Editing a nanobody against a HigB family toxin

The target is the HigB family toxin of a type II toxin-antitoxin system from Cyanobacteriota.

Target sequence: MHLITRPRLLEDAEGFPKDIQKEVRAWCSVVKKAEWQCLDDIRSTYSRSVDKVGNFLVFNIKTCRLIVGFNYESQTLYYKYFLTHDEYDQEEWKNDPYFKKVEKE

Starting nanobody, numbered sequentially rather than by an antibody scheme: QVQLVESGGGLVQPGGSLRLSCAASGFTSSNYLMIWVRQAPGKGPEWIAYITSRGTIERDDSTKGRFTISRDNAKNTLYLQMTSLKPEDTALYYCARRELSGRIRKYRGPGTQVTVSS

Co-folded model of the target and the binder:
């Protein structure tokens, strides 16, 4: 799948511990090779470390959360947020208009 | 206007100590995750440490015995105390405020140069 954008995610990850940066790079490599068609496909790789919350997919990256939009038809993930657990628990990311967008056709 | 200004860099001999400061203006720094990063010539950015709005500290393992992040909320200022400095610590050191979207480059200071040389 395509990630929009990988450079932006990697730049943002520079503000995090090196083990988290390594996990982000590993995640990017998995996404690049993946052809996921649904959440169950993603869970075959990430099991309980991924969930759908509203219109977002939320991946656990150690203690952090990687939040992406998705479109399976175009095979694209849209990087939205990379958060500490404290930031995730504040739920300000749920104010994103995409979070409540009605899933379409 | 959000500004970050680093100071306290300079030329120091191996084994020396420096305290870097990052003065924040235009926002309350204690409400944000604040970060120290360094960049040596010809290398990519290297994360050093952060302190969260709740006061949780994370430090890079390679420097955590020598470098300590702290802040003074009354002065709206972030610090990096460096001890036992080595030539490999030579770099531009800068602080950054983390955005909710995760971008550190949007709100960073110009940096302060640290040079460790005999």
């Amino acid at each position: 799948m395509h990630l929009i954008t990988r450079p932006r995610l990697l730049e943002d990850a520079e503000g995090f511990p090196k083990d988290i940066q390594k996990e982000v790079r590993a995640w990017c490599s998995v996404v690049k090779k993946a052809e996921w068609q649904c959440l169950d496909d993603i869970r075959s790789t990430y099991s309980r470390s991924v969930d759908k919350v509203g219109n977002f997919l939320v991946f656990n990256i150690k203690t952090c959360r990687l939040i992406v939009g998705f479109n399976y038809e175009s095979q694209t993930l849209y990087y939205k947020y990379f958060l500490t657990h404290d930031e995730y628990d504040q739920e300000e990311w749920k104010n994103d208009p995409y979070f409540k967008k009605v899933e379409k056709e | 206007q959000v500004q970050l200004v680093e100071s306290g860099g300079g030329l120091v001999q191996p084994g020396g100590s420096l305290r870097l400061s990052c003065a924040a203006s235009g926002f309350t720094s204690s409400n944000y995750l604040m970060i120290w990063v360094r960049q040596a010539p010809g290398k990519g950015p290297e994360w050093i440490a952060y302190i969260t709005s709740r006061g949780t500290i994370e430090r890079d393992d390679s420097t955590k015995g020598r470098f300590t992040i702290s802040r003074d909320n009354a002065k709206n200022t972030l610090y990096l105390q460096m001890t036992s400095l080595k030539p490999e610590d030579t770099a531009l050191y800068y602080c950054a405020r983390r955005e909710l979207s995760g971008r550190i480059r949007k709100y960073r200071g110009p940096g302060t140069q640290v040079t460790v040389s005999s």

Every structure and outcome here is a computed prediction, and none is a laboratory measurement.

The first step, R103W in the binder's CDR3, scores about level with the starting design. The arginine sits near the like-charged target R8, while its backbone hydrogen bonds to target D12. Tryptophan removes that repulsion and lies against target R8, Y79 and K80, but the backbone bond goes, as does the contact between binder I104 and target E14. Gains and losses may cancel, and the starting sequence remains the working design.

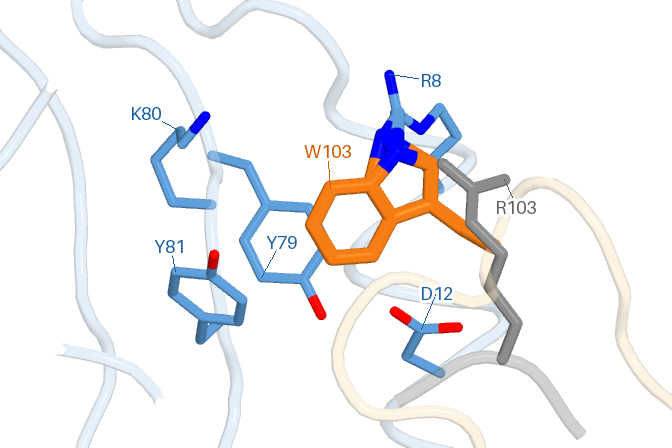
R103W is shown with target R8, D12, Y79 and K80, with the old side chain gray, the new one orange and target residues blue. In every panel, a dashed line is a polar contact in that particular model; a bond that most other predictions lack is treated as absent in the text.

Step two, Y50L/R98K/G102R, scores below the working design. Before the edits, binder Y50 in CDR2 rests on target F16 and P17. In CDR3, binder R98 touches target F16, hydrogen bonds to the backbone of F82 and forms a salt bridge with E87, while binder G102 only grazes the surface. The variant cannot be placed reliably on the target, and no single edit can be blamed.

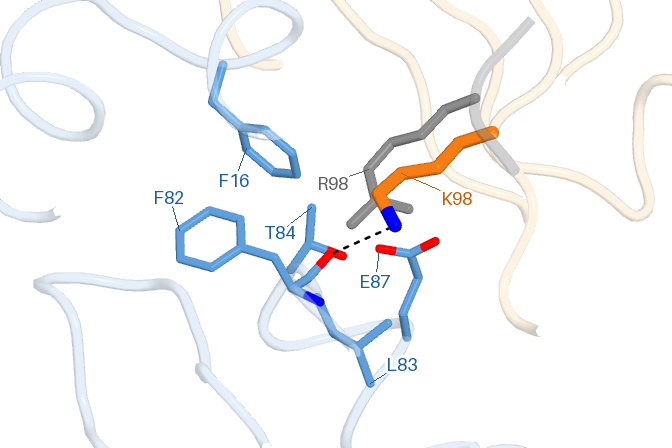
R98K is shown with target F16, F82 and E87.

With G102K alone, step three scores about even with the working design and is not kept. The lysine forms a salt bridge with target D12 and both touches and hydrogen bonds to target Y79. Other CDR3 contacts shift: binder K106 also pairs with target D12, but binder I104 leaves target E14 and G15. The loop seems to trade contacts without a net benefit.

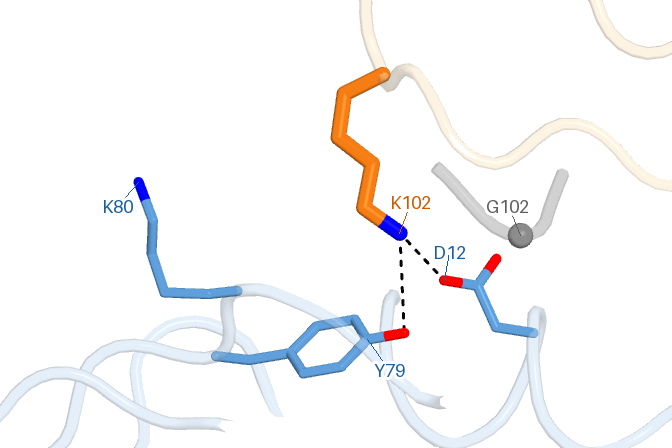
G102K is shown with target D12, Y79 and K80, with the old binder laid onto the new pose.

Step four makes R98S/R103K/R105F and scores far below the working design. Serine is probably too short to reach target F82 and E87 as binder R98 does, and phenylalanine cannot replace the salt bridge from binder R105 to target E11. Either loss could matter, though the variant has no dependable pose in which to check.

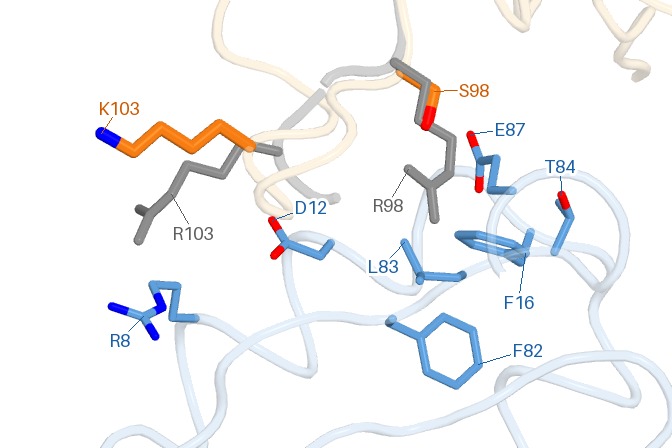
R98S and R103K are laid onto the earlier design's pose near target R8, D12, F82 and E87.

Y50E, the fifth step, scores below the working design. A negative charge replaces the ring that covers target F16 and P17, and the binder's placement becomes uncertain. The likely reason is that this nonpolar patch offers a carboxylate nothing in return for the water it would shed.

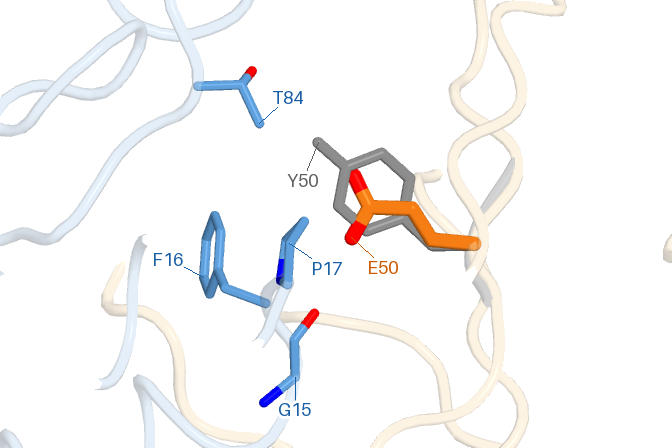
Y50E is laid onto the earlier design's pose beside target F16, P17 and T84.

In step six, R98F scores far below the working design, and the prediction settles on no convincing arrangement. Phenylalanine could in principle lie against target F16, but its side chain can neither donate a hydrogen bond to the backbone of target F82 nor pair with target E87. This single edit suggests that those polar contacts matter greatly.

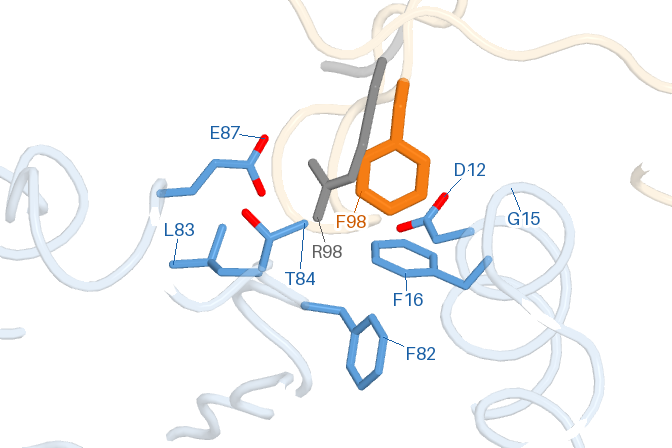
R98F is laid onto the earlier design's pose among target F16, F82 and E87.

Step seven edits each CDR with L33F/T52K/I104M and scores below the working design. Beforehand, binder L33 and T52 only brush target T84 and D86, respectively, and binder I104 rests on target E14 and G15. The new side chains may crowd these sites, but without a trustworthy pose the contacts do not explain the result.

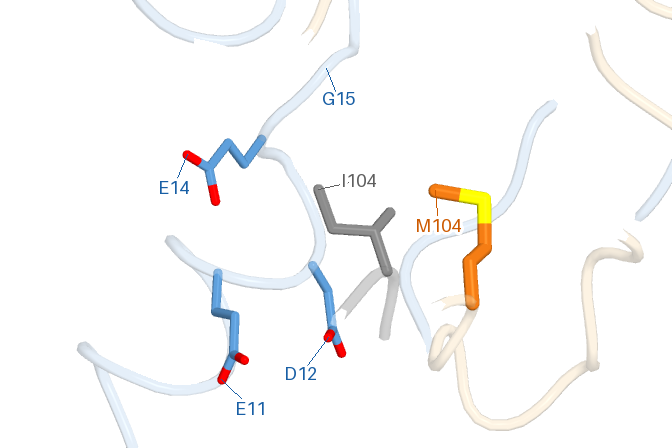
I104M is shown with target E11, D12, E14 and G15.

Step eight, S53Q/R98K/R103Y, scores far above the working design. In CDR2, binder Q53 hydrogen bonds to target Q90, where serine has no lasting contact. Binder K98 keeps the arginine's interactions with target F16, F82 and E87 and adds packing against E87. Binder Y103 lies against target R8 and hydrogen bonds to it, replacing a pairing of like charges. Nearby, binder I104 gives up target E14 and gains packing and a backbone hydrogen bond with target D12.

Each change is chemically plausible, but none is isolated. R98K is also part of the lower-scoring second step, and removing the positive charge with R103W alone makes little difference. The credit belongs to the combination, and all three edits enter the working design.

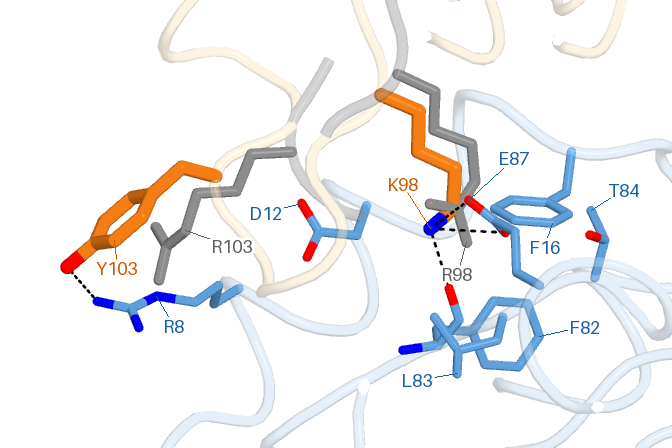
R98K and R103Y are shown with target R8, D12, F16, F82 and E87.

Q53S/E58K/K98R, step nine, scores far below this new working design and leaves the pose unresolved. It removes the glutamine that reaches target Q90, restores arginine at binder position 98, and reverses the charge of binder E58, a CDR2 residue with no steady target contact. Because E58K accompanies the two reversions, their cost cannot be separated from its own.

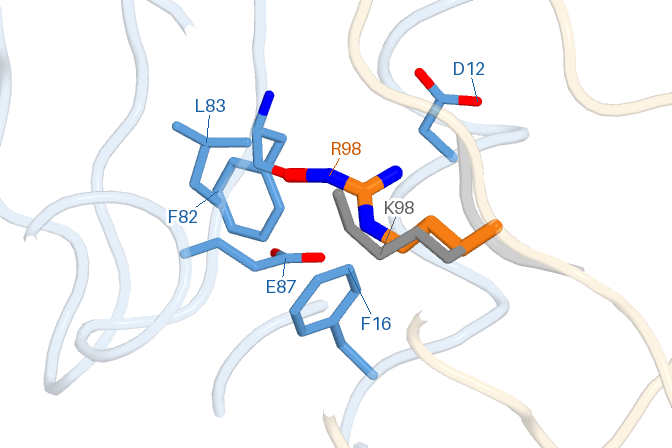
K98R is shown with target F16, F82 and E87.

Step ten, Y32P in CDR1, scores above the working design. Neither tyrosine nor proline holds a contact with the target here, and the gain appears in CDR3, where binder L100 now reaches target W93. Proline restricts the backbone, so it may help indirectly by shaping CDR1 and the neighboring loop. Y32P is carried forward.

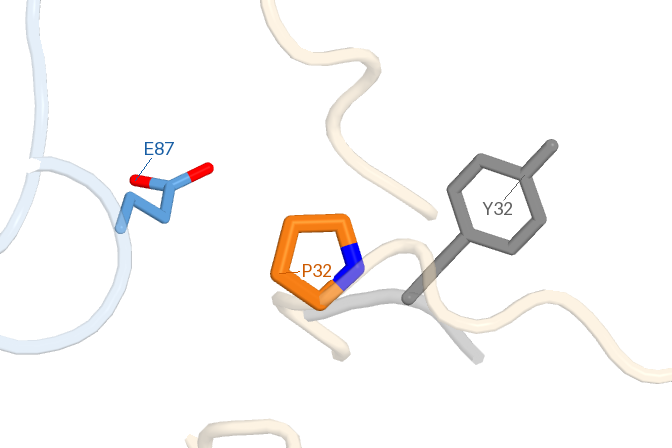
Y32P is shown with target E87.

At the adjacent position, L33G in step eleven scores far below the working design. Binder L33 by now rests against target T84. Glycine removes that side chain and frees the backbone, and no reliable pose remains. Lost packing, a looser CDR1 or both could be responsible.

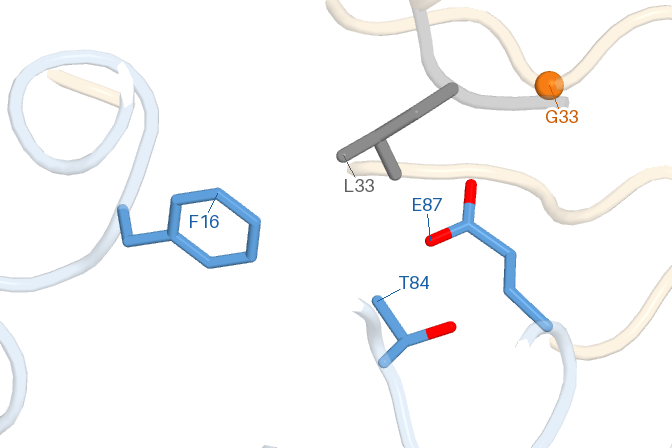
L33G is shown with target F16, T84 and E87.

Step twelve combines I35S/L100I/Y103W and scores far below the working design. Serine at binder position 35 only skims target G15, which the isoleucine covers. Binder L100 nestles among target Y81, L83, E92 and W93, whereas isoleucine, branching nearer the backbone, touches only target E87 and E92. Binder W103 loses the tyrosine's packing on target R8 and its backbone bond, now to target D12. Thinner packing at several sites probably accounts for the drop.

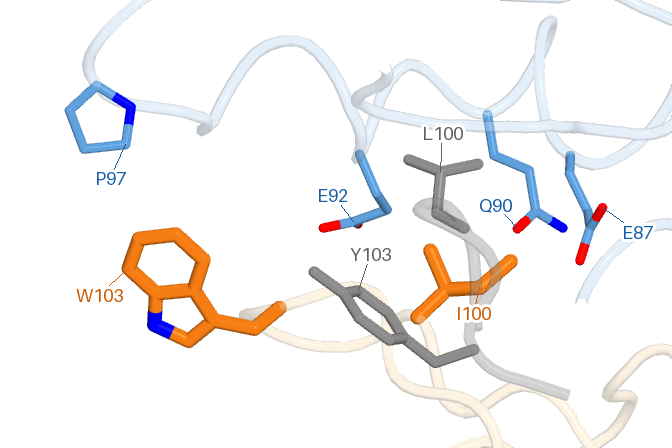
L100I and Y103W are shown with target E87, Q90 and E92, with the old binder laid onto the new pose.

Y103E, step thirteen, scores on a par with the working design, which keeps its tyrosine. Glutamate might be expected to pair with target R8, but it makes only a glancing contact with target D12, and binder S101 stops touching target Y81. Since these losses cost so little, the ring at binder position 103 appears dispensable in this setting.

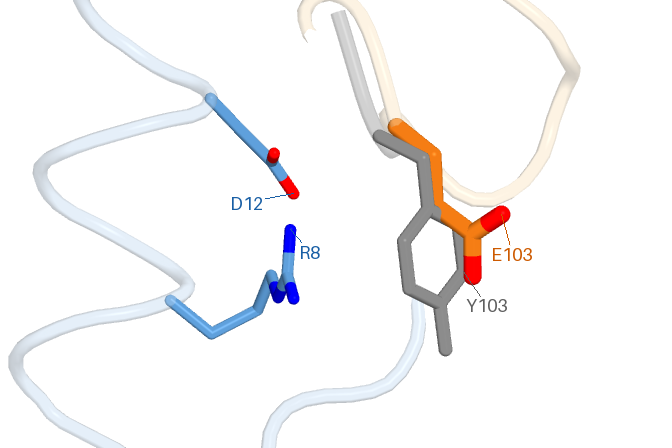
Y103E is shown with target R8 and D12.

In step fourteen, P32R/T52K/G102H scores far below the working design. The edits remove the helpful proline, replace a threonine that now hydrogen bonds to target D86, and add bulk beside target D12. The variant's placement is too uncertain to separate these effects. Lysine near target D86 looks attractive by charge, yet both combinations containing T52K score lower.

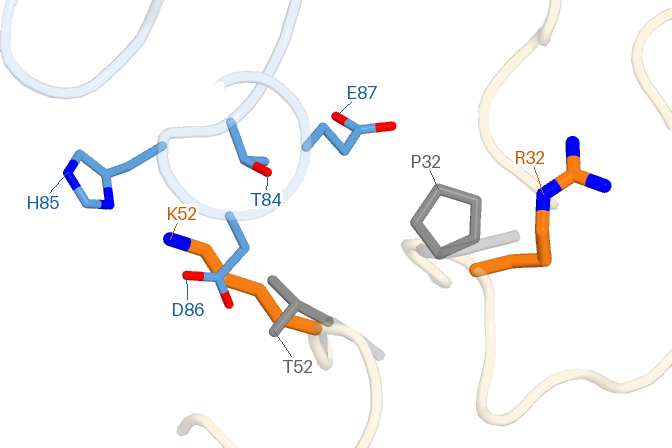
T52K and P32R are laid onto the earlier design's pose near target T84, H85, D86 and E87.

Step fifteen is R105Y, which scores below the working design. This CDR3 arginine lies against target E11 and forms salt bridges with both E11 and E14. Tyrosine merely leans on target E14, and further along the loop binder L100 loses target W93 and binder S101 loses target Y81. The acidic helix appears to prefer a positive partner, which may also help position CDR3.

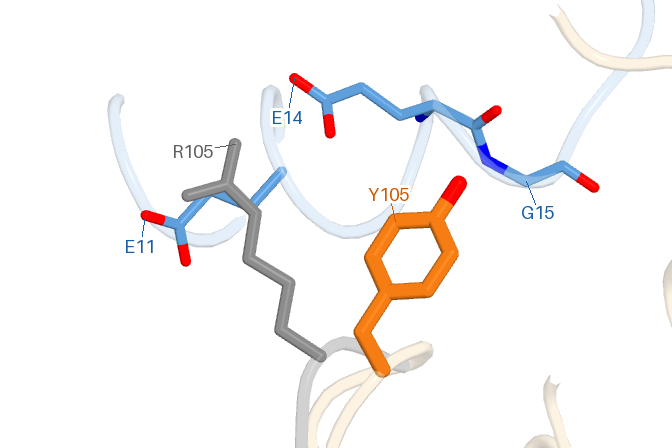
R105Y is shown with target E11, E14 and G15.

T56A/E58K/L100Y, step sixteen, scores below the working design. Binder Y100 keeps the leucine's packing partners and adds hydrogen bonds to the backbone of target E87, E92 and W93. In CDR2, however, alanine loses the hydrogen bond from binder T56 to target D86, and binder T52 no longer presses on that aspartate. Binder K58 makes no lasting contact. The losses around target D86 may outweigh the gains, but the effect of L100Y alone is unknown.

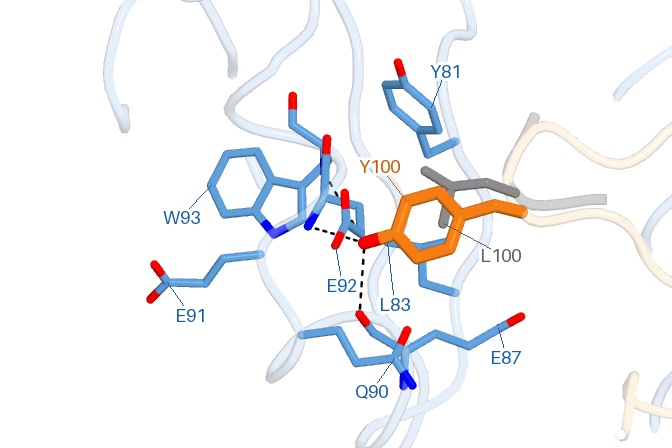
L100Y is shown with target Y81, L83, E87, E92 and W93.

The best design overall is the working design from step ten, carrying Y32P/S53Q/R98K/R103Y. It scores far above the start, and its interface is predicted with moderate confidence.

Final sequence: QVQLVESGGGLVQPGGSLRLSCAASGFTSSNPLMIWVRQAPGKGPEWIAYITQRGTIERDDSTKGRFTISRDNAKNTLYLQMTSLKPEDTALYYCARKELSGYIRKYRGPGTQVTVSS

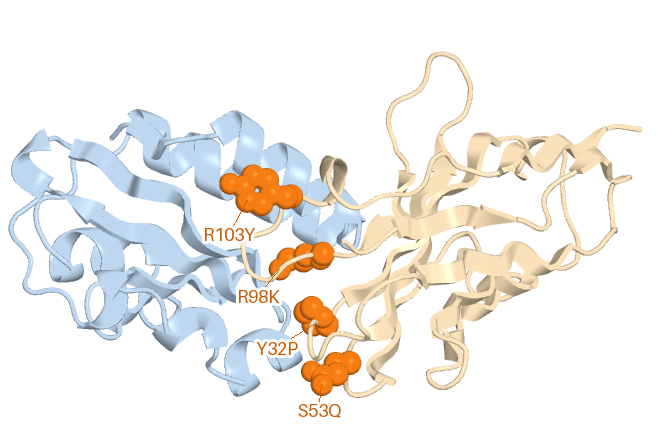
The whole final complex is shown with the target pale blue, the binder pale orange and the side chains that differ from the start as orange spheres.

The predictions favor a binder that covers target G15, F16 and P17 with nonpolar and aromatic side chains, here binder I35, framework W47 and Y50. Beside them, binder position 98 calls for a long, positive side chain that reaches target E87 and the backbone of F82, with lysine in the best combination. Leucine suits binder position 33, against target T84, and position 100, among target Y81, L83, E92 and W93. Proline is favored at binder position 32 despite making no steady contact.

Around this center, the favored design matches charges and hydrogen bonds. Binder R105 meets target E11 and E14, binder T52, R54 and T56 surround target D86, and binder framework E46 and D60 pair with target K18, although of these only R105 is edited alone. Binder positions 102 and 103 tolerate the single edits tried. Binder Q53 belongs to the best combination, but its bond to target Q90 does not persist in the final model.

The predictions argue most directly against glycine at binder position 33, glutamate at 50, phenylalanine at 98 and tyrosine in place of the positive charge at 105. More tentatively, since the evidence comes from combined edits, they discourage disturbing the threonines around target D86 or thinning the packing at binder positions 35 and 100.